Engineer: The target is the flagellar assembly factor FliW from Ruminiclostridium cellulolyticum: MLVKTTHFGEINIKDEDIIEFSEGIVGFEDIHRYGIIRNQNSDSPFSWLQAVEKSELAFAVVDPFVIKKDYDFVLSDEYVKALDINDPSQVNVYAIVVVPDDLTKISMNLKAPVIVNKDNRKAAQVILDTDEYTVRHYIMDELQKQEV

The starting design is a 64-residue minibinder: NKERIRREGEIWLSQEELYESGGRKRNYNAKVIYLMLLELVSIAFPGSDEKREELVKIMEKILN

How does it sit?

Analyst: All structures and outcomes here are computed predictions, untested by experiment. The binder's strand pairs backbones with the target, Ile11 with target Leu75 and Leu13 with target Phe73. Its first helix covers target Phe65, and the following loop lays Tyr28 against target Pro45 and Val66. The second helix puts Leu40 among target Phe46, Trp48 and Val99, while the third runs past target Leu103 and Met140.

Engineer: What happens with the binder mutations W12Y and M59R?

Analyst: Predicted affinity falls. On the strand, Tyr12 keeps tryptophan's hydrogen bond to target Asp72. In the third helix, Arg59 gives up methionine's contact with target Met140, and binder Ile62 loses Met140 and Leu143. The lost nonpolar packing is the likelier cause.

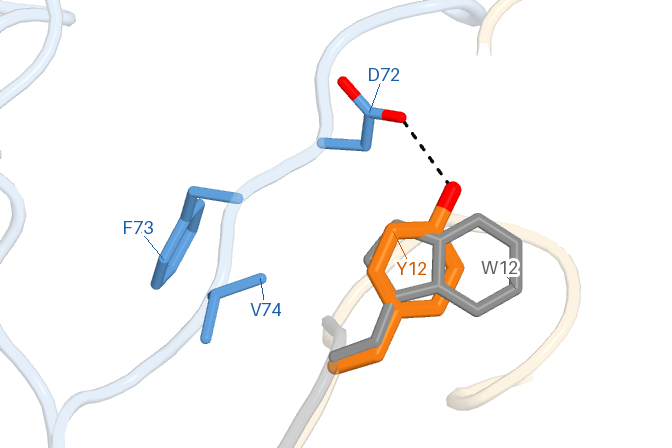
W12Y, with the old side chain gray, the new one orange, and target Asp72, Phe73 and Val74 blue. In every panel, a dashed line is a polar contact in that particular model; some don't hold up in repeat predictions, and the text doesn't count them.

Engineer: And Y28L with I62K?

Analyst: The calculation disfavors the pair. Leu28 loses tyrosine's hydrogen bond to the target's Asp43 backbone and leaves that patch for Val148. Lys62 still reaches target Met140 and Gln144 but loses Leu143, and its charge may suit this largely nonpolar surface poorly.

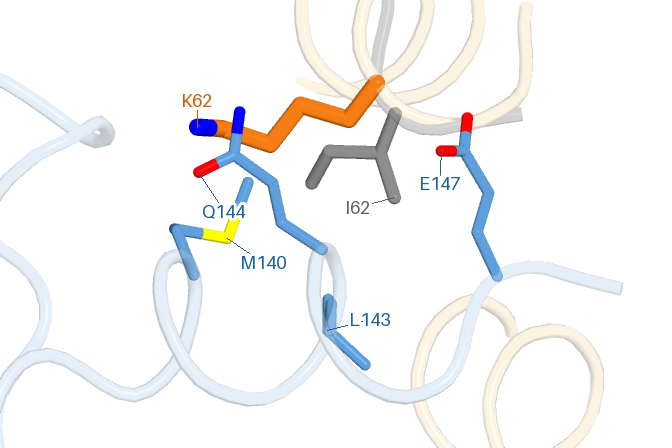
I62K beside target Met140, Leu143, Gln144 and Glu147.

Engineer: What about K2R, W12Y, Q15Y and I43T?

Analyst: Together they are predicted to improve binding, and this variant becomes the working design. Tyr15 trades glutamine's hydrogen bond for an aromatic ring against target Phe65 and Lys69. The smaller Thr43, in the second helix, keeps target Phe8 and Trp48 but loses His7. Tyr12 retains the bond to target Asp72, which Arg2, like lysine, only grazes. No single mutation can take the credit.

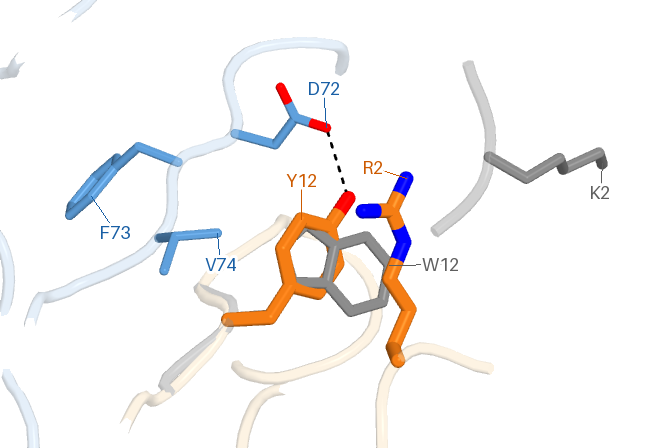
W12Y and K2R near target Asp72, Phe73 and Val74.

Engineer: How do I11P, Y28L, M36H and E54R fare?

Analyst: Predicted affinity falls sharply, and there is no reliable placement from which to read new contacts. Binder Ile11 pairs with target Leu75, and proline, lacking an amide hydrogen, could disrupt that strand. The other mutations disturb residues facing target Asp43 to Phe46 and Leu103.

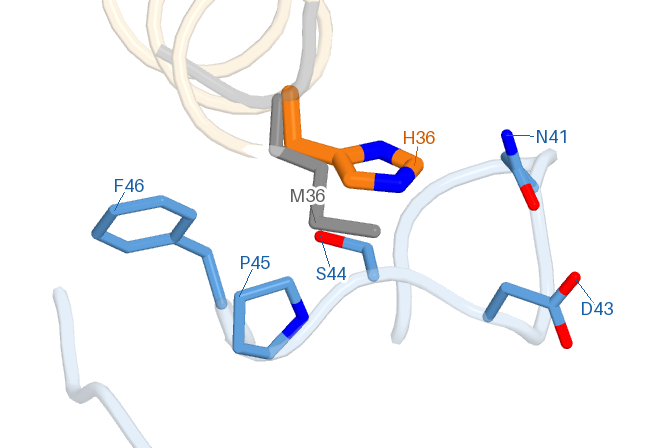
M36H with target Asn41 and Asp43 through Phe46.

Engineer: Suppose Y28L and M36H come with E10Q and Y15W.

Analyst: Predicted affinity is about the same, so the working design stays. Gln10, just before the strand, still touches target Val74 and Ser76, and Trp15 keeps target Phe65 and Lys69. Leu28 loses the hydrogen bond to target Asp43, but His36, in the second helix, forms one that methionine lacks, which may compensate.

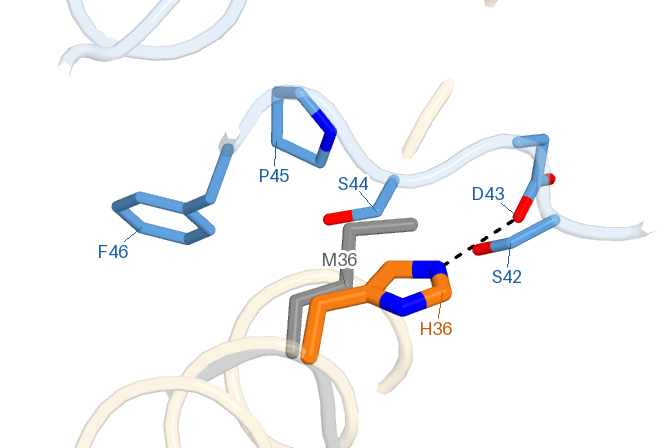
M36H alongside target Ser42 through Phe46.

Engineer: What do R24M and L40Y do?

Analyst: They are predicted to impair binding severely, leaving the binder's position uncertain. Methionine cannot reproduce the hydrogen bonds from the loop residue Arg24 to target Val91 and Asn92. Tyrosine may also be too bulky and polar for Leu40's place among target Phe46, Trp48 and Val99.

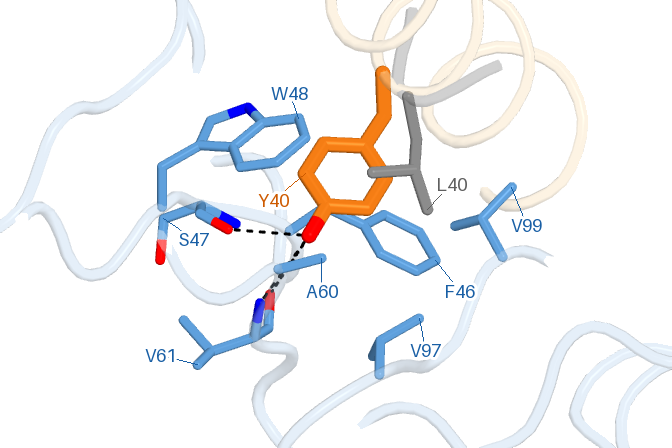
L40Y among target residues including Phe46, Trp48, Val97 and Val99.

Engineer: And L13F with E54R?

Analyst: This variant is strongly disfavored by the calculation, with no dependable bound structure. Binder Leu13 sits against target Phe73, Pro88 and Val91, while Glu54, in the third helix, hydrogen-bonds to the target's Leu103 backbone. Either the larger ring or the charge reversal could be responsible.

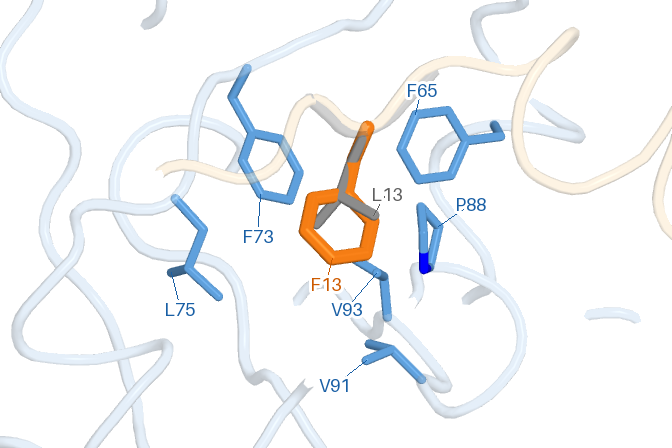
L13F amid target residues including Phe73, Leu75, Pro88 and Val91.

Engineer: What about just Y28L, M36H and E54R?

Analyst: They are predicted to be harmful. Leu28 again loses a hydrogen bond to target Asp43 while His36 gains one. Arginine might seem suited to the nearby target Asp102, yet Arg54 loses glutamate's hold on target Leu103 and only brushes Asp101. The earlier variant that also carries I11P fares much worse, pointing to an added cost from proline.

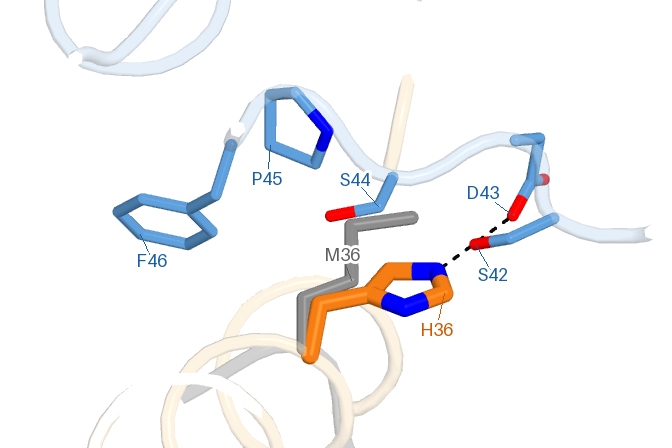
M36H next to target Ser42 through Phe46.

Engineer: How about I11M, Y19S and I62H?

Analyst: The calculation finds little difference, and they are not kept. Met11 preserves the backbone pairing with target Leu75 while swapping Val80 for Asp87. In the first helix, the short Ser19 loses tyrosine's contacts with target Asp63 and Val66. His62 leaves target Met140 but hydrogen-bonds to the Leu143 backbone, so gains and losses may cancel.

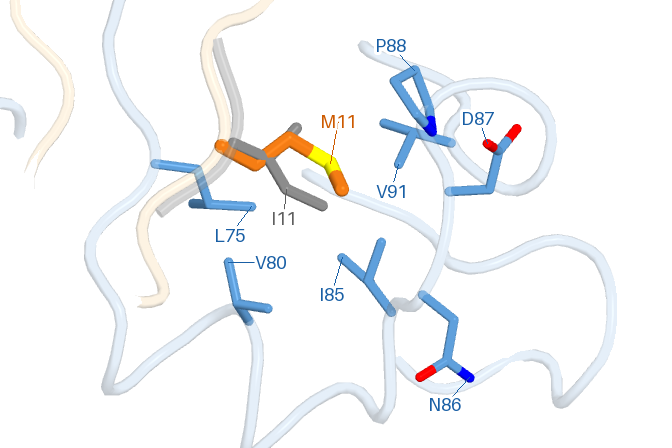
I11M with target Leu75, Val80, Ile85 through Pro88, and Val91.

Engineer: What comes of Y28F and T43I?

Analyst: Predicted affinity holds about level. Without the hydroxyl, Phe28 loses the bond to target Asp43 and rests against Val66 and Leu143. Ile43 regains target His7. Neither hydroxyl seems essential, though the mutations could offset each other.

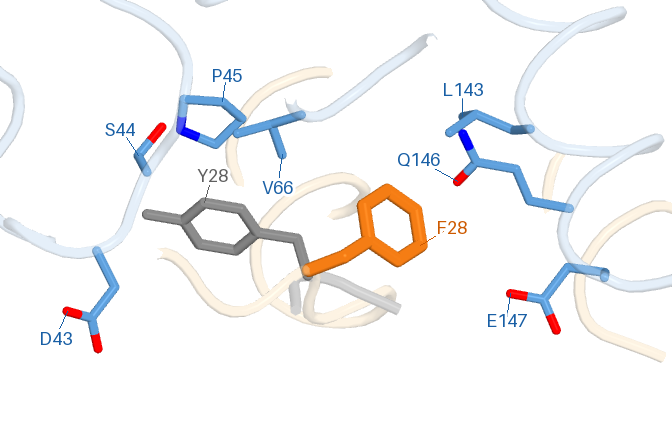
Y28F with target residues including Asp43, Pro45, Val66 and Leu143.

Engineer: And K25Q with Y28L?

Analyst: They are predicted to impair binding. Loop position 25 makes no lasting target contact with either side chain. Leu28 keeps target Pro45 and Val66 but loses Asp43, and binder Arg24 loses its bonds to target Val91 and Asn92. Those combined polar losses may explain the drop.

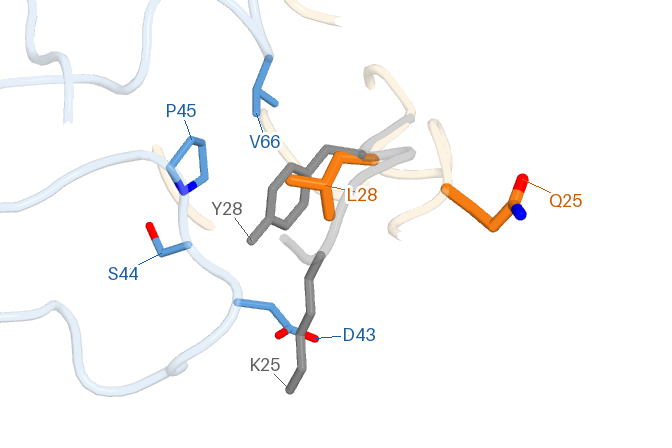
Y28L and K25Q with target Asp43, Ser44, Pro45 and Val66.

Engineer: What about G9Y and S14M?

Analyst: Predicted affinity drops steeply, and the binder cannot be placed with confidence. Gly9 and Ser14 flank its strand and only skim the target, near Ser76 and Asp72 respectively, so their contacts explain little. Larger side chains may distort the turns that position the strand.

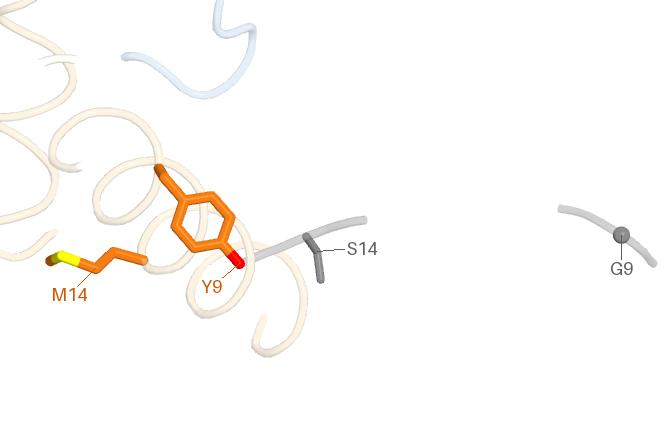
G9Y and S14M, with the old binder laid onto the new pose and no target residue close enough to draw.

Engineer: How do Y15F and T43I compare?

Analyst: They are predicted to be harmless, but bring no gain and are not kept. Phe15 covers target Phe65 and Lys69 as tyrosine does, suggesting that the hydroxyl adds little. Ile43 again adds target His7 to Phe8 and Trp48.

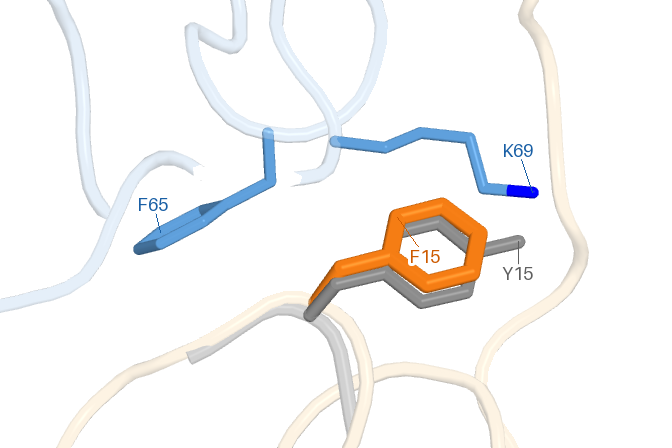
Y15F against target Phe65 and Lys69.

Engineer: What happens with M36H and A44V?

Analyst: Predicted affinity rises, and both join the working design. His36 keeps methionine's contacts with target Ser44, Pro45 and Phe46 and adds Asn41. Further along the second helix, Val44 reaches target Trp48 as well as alanine's partner, Val99. Fuller packing of that hydrophobic patch is a plausible reason, but neither mutation is tested alone.

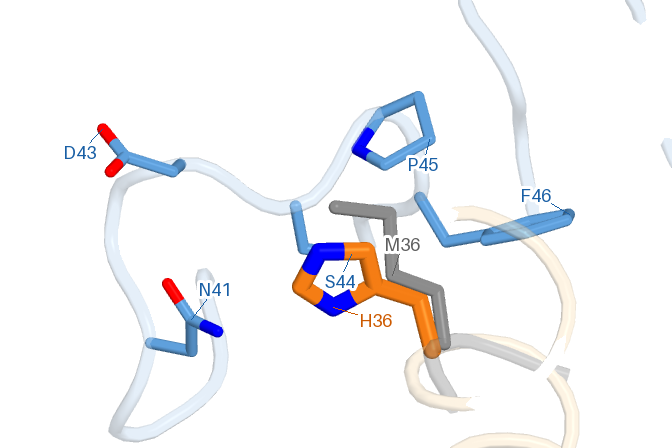
M36H near target Asn41 and Asp43 through Phe46.

Engineer: From there, what about Y15R, H36M and T43I?

Analyst: The calculation disfavors them. Arg15 gains a hydrogen bond to the target's Phe65 backbone but brings positive charge close to Lys69. Met36 loses target Asn41 and Pro45 while gaining Ser42. Ile43 recovers target His7, yet binder Val44 loses target Trp48. Repulsion and lost packing could both contribute.

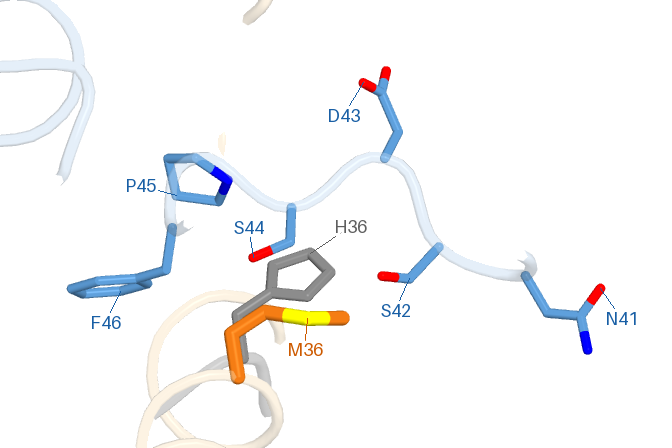
H36M beside target Asn41 through Phe46.

Engineer: And L13F, Y15R, R26P and Y28L?

Analyst: Predicted affinity probably falls, so the working design stands. Phe13 adds target Leu75 and Pro88, and Arg15 bonds to the target's Phe65 backbone. However, Pro26 removes the loop's salt bridge to target Asp63, binder Tyr19 loses its bond to that same residue, and Leu28 loses target Asp43. These losses may outweigh the gains.

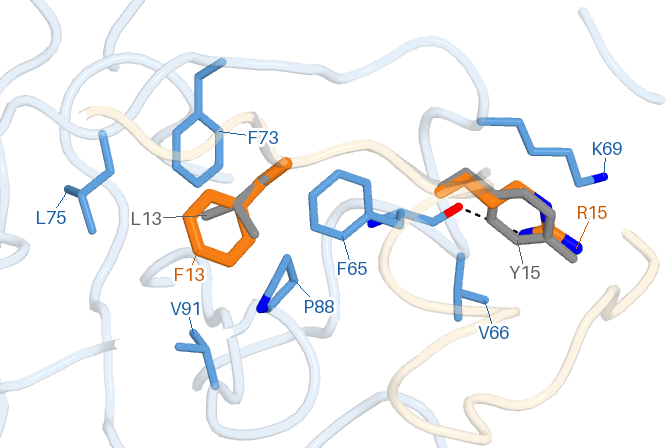
L13F and Y15R with target residues including Phe65, Lys69, Phe73 and Leu75.

Engineer: What do Y15L, R24S, I33L and L40W give?

Analyst: They are predicted to be very harmful, and no trustworthy complex emerges. They replace the ring on target Phe65, an arginine bonded to target Ser89 and Val91, and an isoleucine against target Ile67 and Leu143. Trp40 may also overfill the site beside target Trp48. That would fit the L40Y variant, though neither isolates position 40.

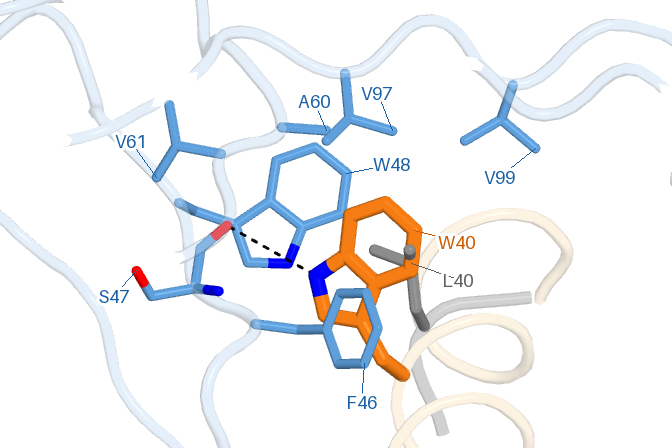
L40W among target residues including Phe46, Trp48, Val97 and Val99.

Engineer: What about I5D, L13F and N27D?

Analyst: These are favored by the calculation and enter the working design. Phe13 keeps the strand pairing and adds target Leu75 and Pro88 to Phe73 and Val91. In the loop, Asp27 forms a salt bridge with target Lys69, where asparagine has no stable partner. Position 5 makes no steady contact either way. The ring evidently can fit, which casts more suspicion on E54R in their earlier pairing, although the background differs.

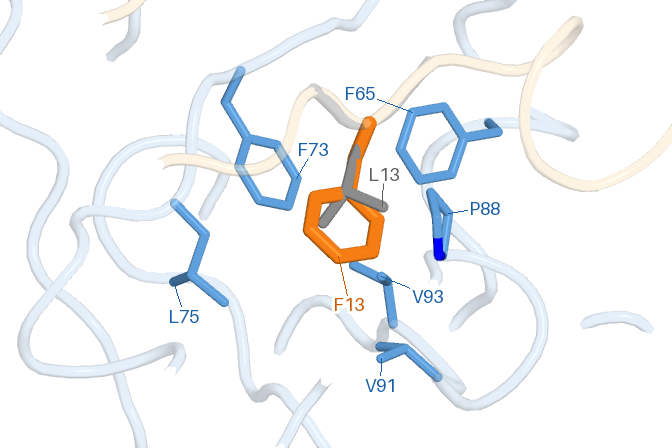
L13F with target residues including Phe73, Leu75, Pro88 and Val91.

Engineer: And R26K with Y28L?

Analyst: Predicted binding is essentially unchanged, and neither is kept. Lys26 preserves the salt bridge to target Asp63 but loses the bond to the Ser44 backbone. Leu28 loses target Asp43, while binder His36 picks up a hydrogen bond to it, possibly compensating.

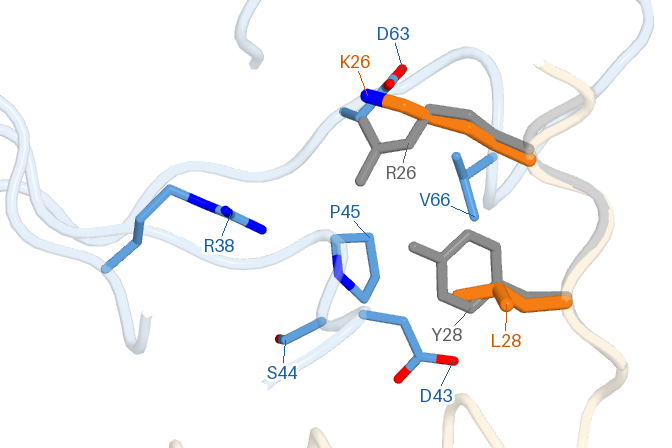
Y28L and R26K with target residues including Asp43, Pro45, Asp63 and Val66.

Engineer: Which design comes out best overall?

Analyst: The one carrying K2R, I5D, W12Y, L13F, Q15Y, N27D, M36H, I43T and A44V. It is predicted to bind far better than the start, with a confidently modelled interface: NRERDRREGEIYFSYEELYESGGRKRDYNAKVIYLHLLELVSTVFPGSDEKREELVKIMEKILN

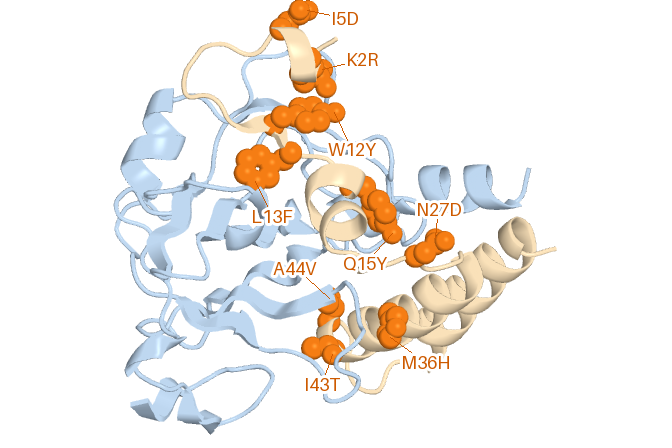
The whole final complex, with the target pale blue, the binder pale orange and side chains that differ from the start as orange spheres.

Engineer: So what does this target want from a binder?

Analyst: The predictions favor a strand paired with target Phe73 and Leu75, with hydrophobic side chains at binder positions 11 and 13, where the latter has room for phenylalanine. An aromatic ring at binder position 15 suits target Phe65 and Lys69. On the second helix, they favor Leu40 and Val44 against target Trp48 and Val99, with His36 beside target Pro45 and Phe46. On the third, they favor Glu54 bonded to the target's Leu103 backbone and nonpolar residues at 58, 59 and 62 over target Met140. The favored loop offers a positive charge at 26 to target Asp63, a negative one at 27 to target Lys69, and Tyr28 to target Asp43, though that tyrosine is sometimes replaceable.

The predictions argue against proline in the strand, bulky residues flanking it, large aromatics at binder position 40, and positive charge at 15, 54, 59 or 62. Because the mutations come in groups, most of these preferences are inferences from combinations.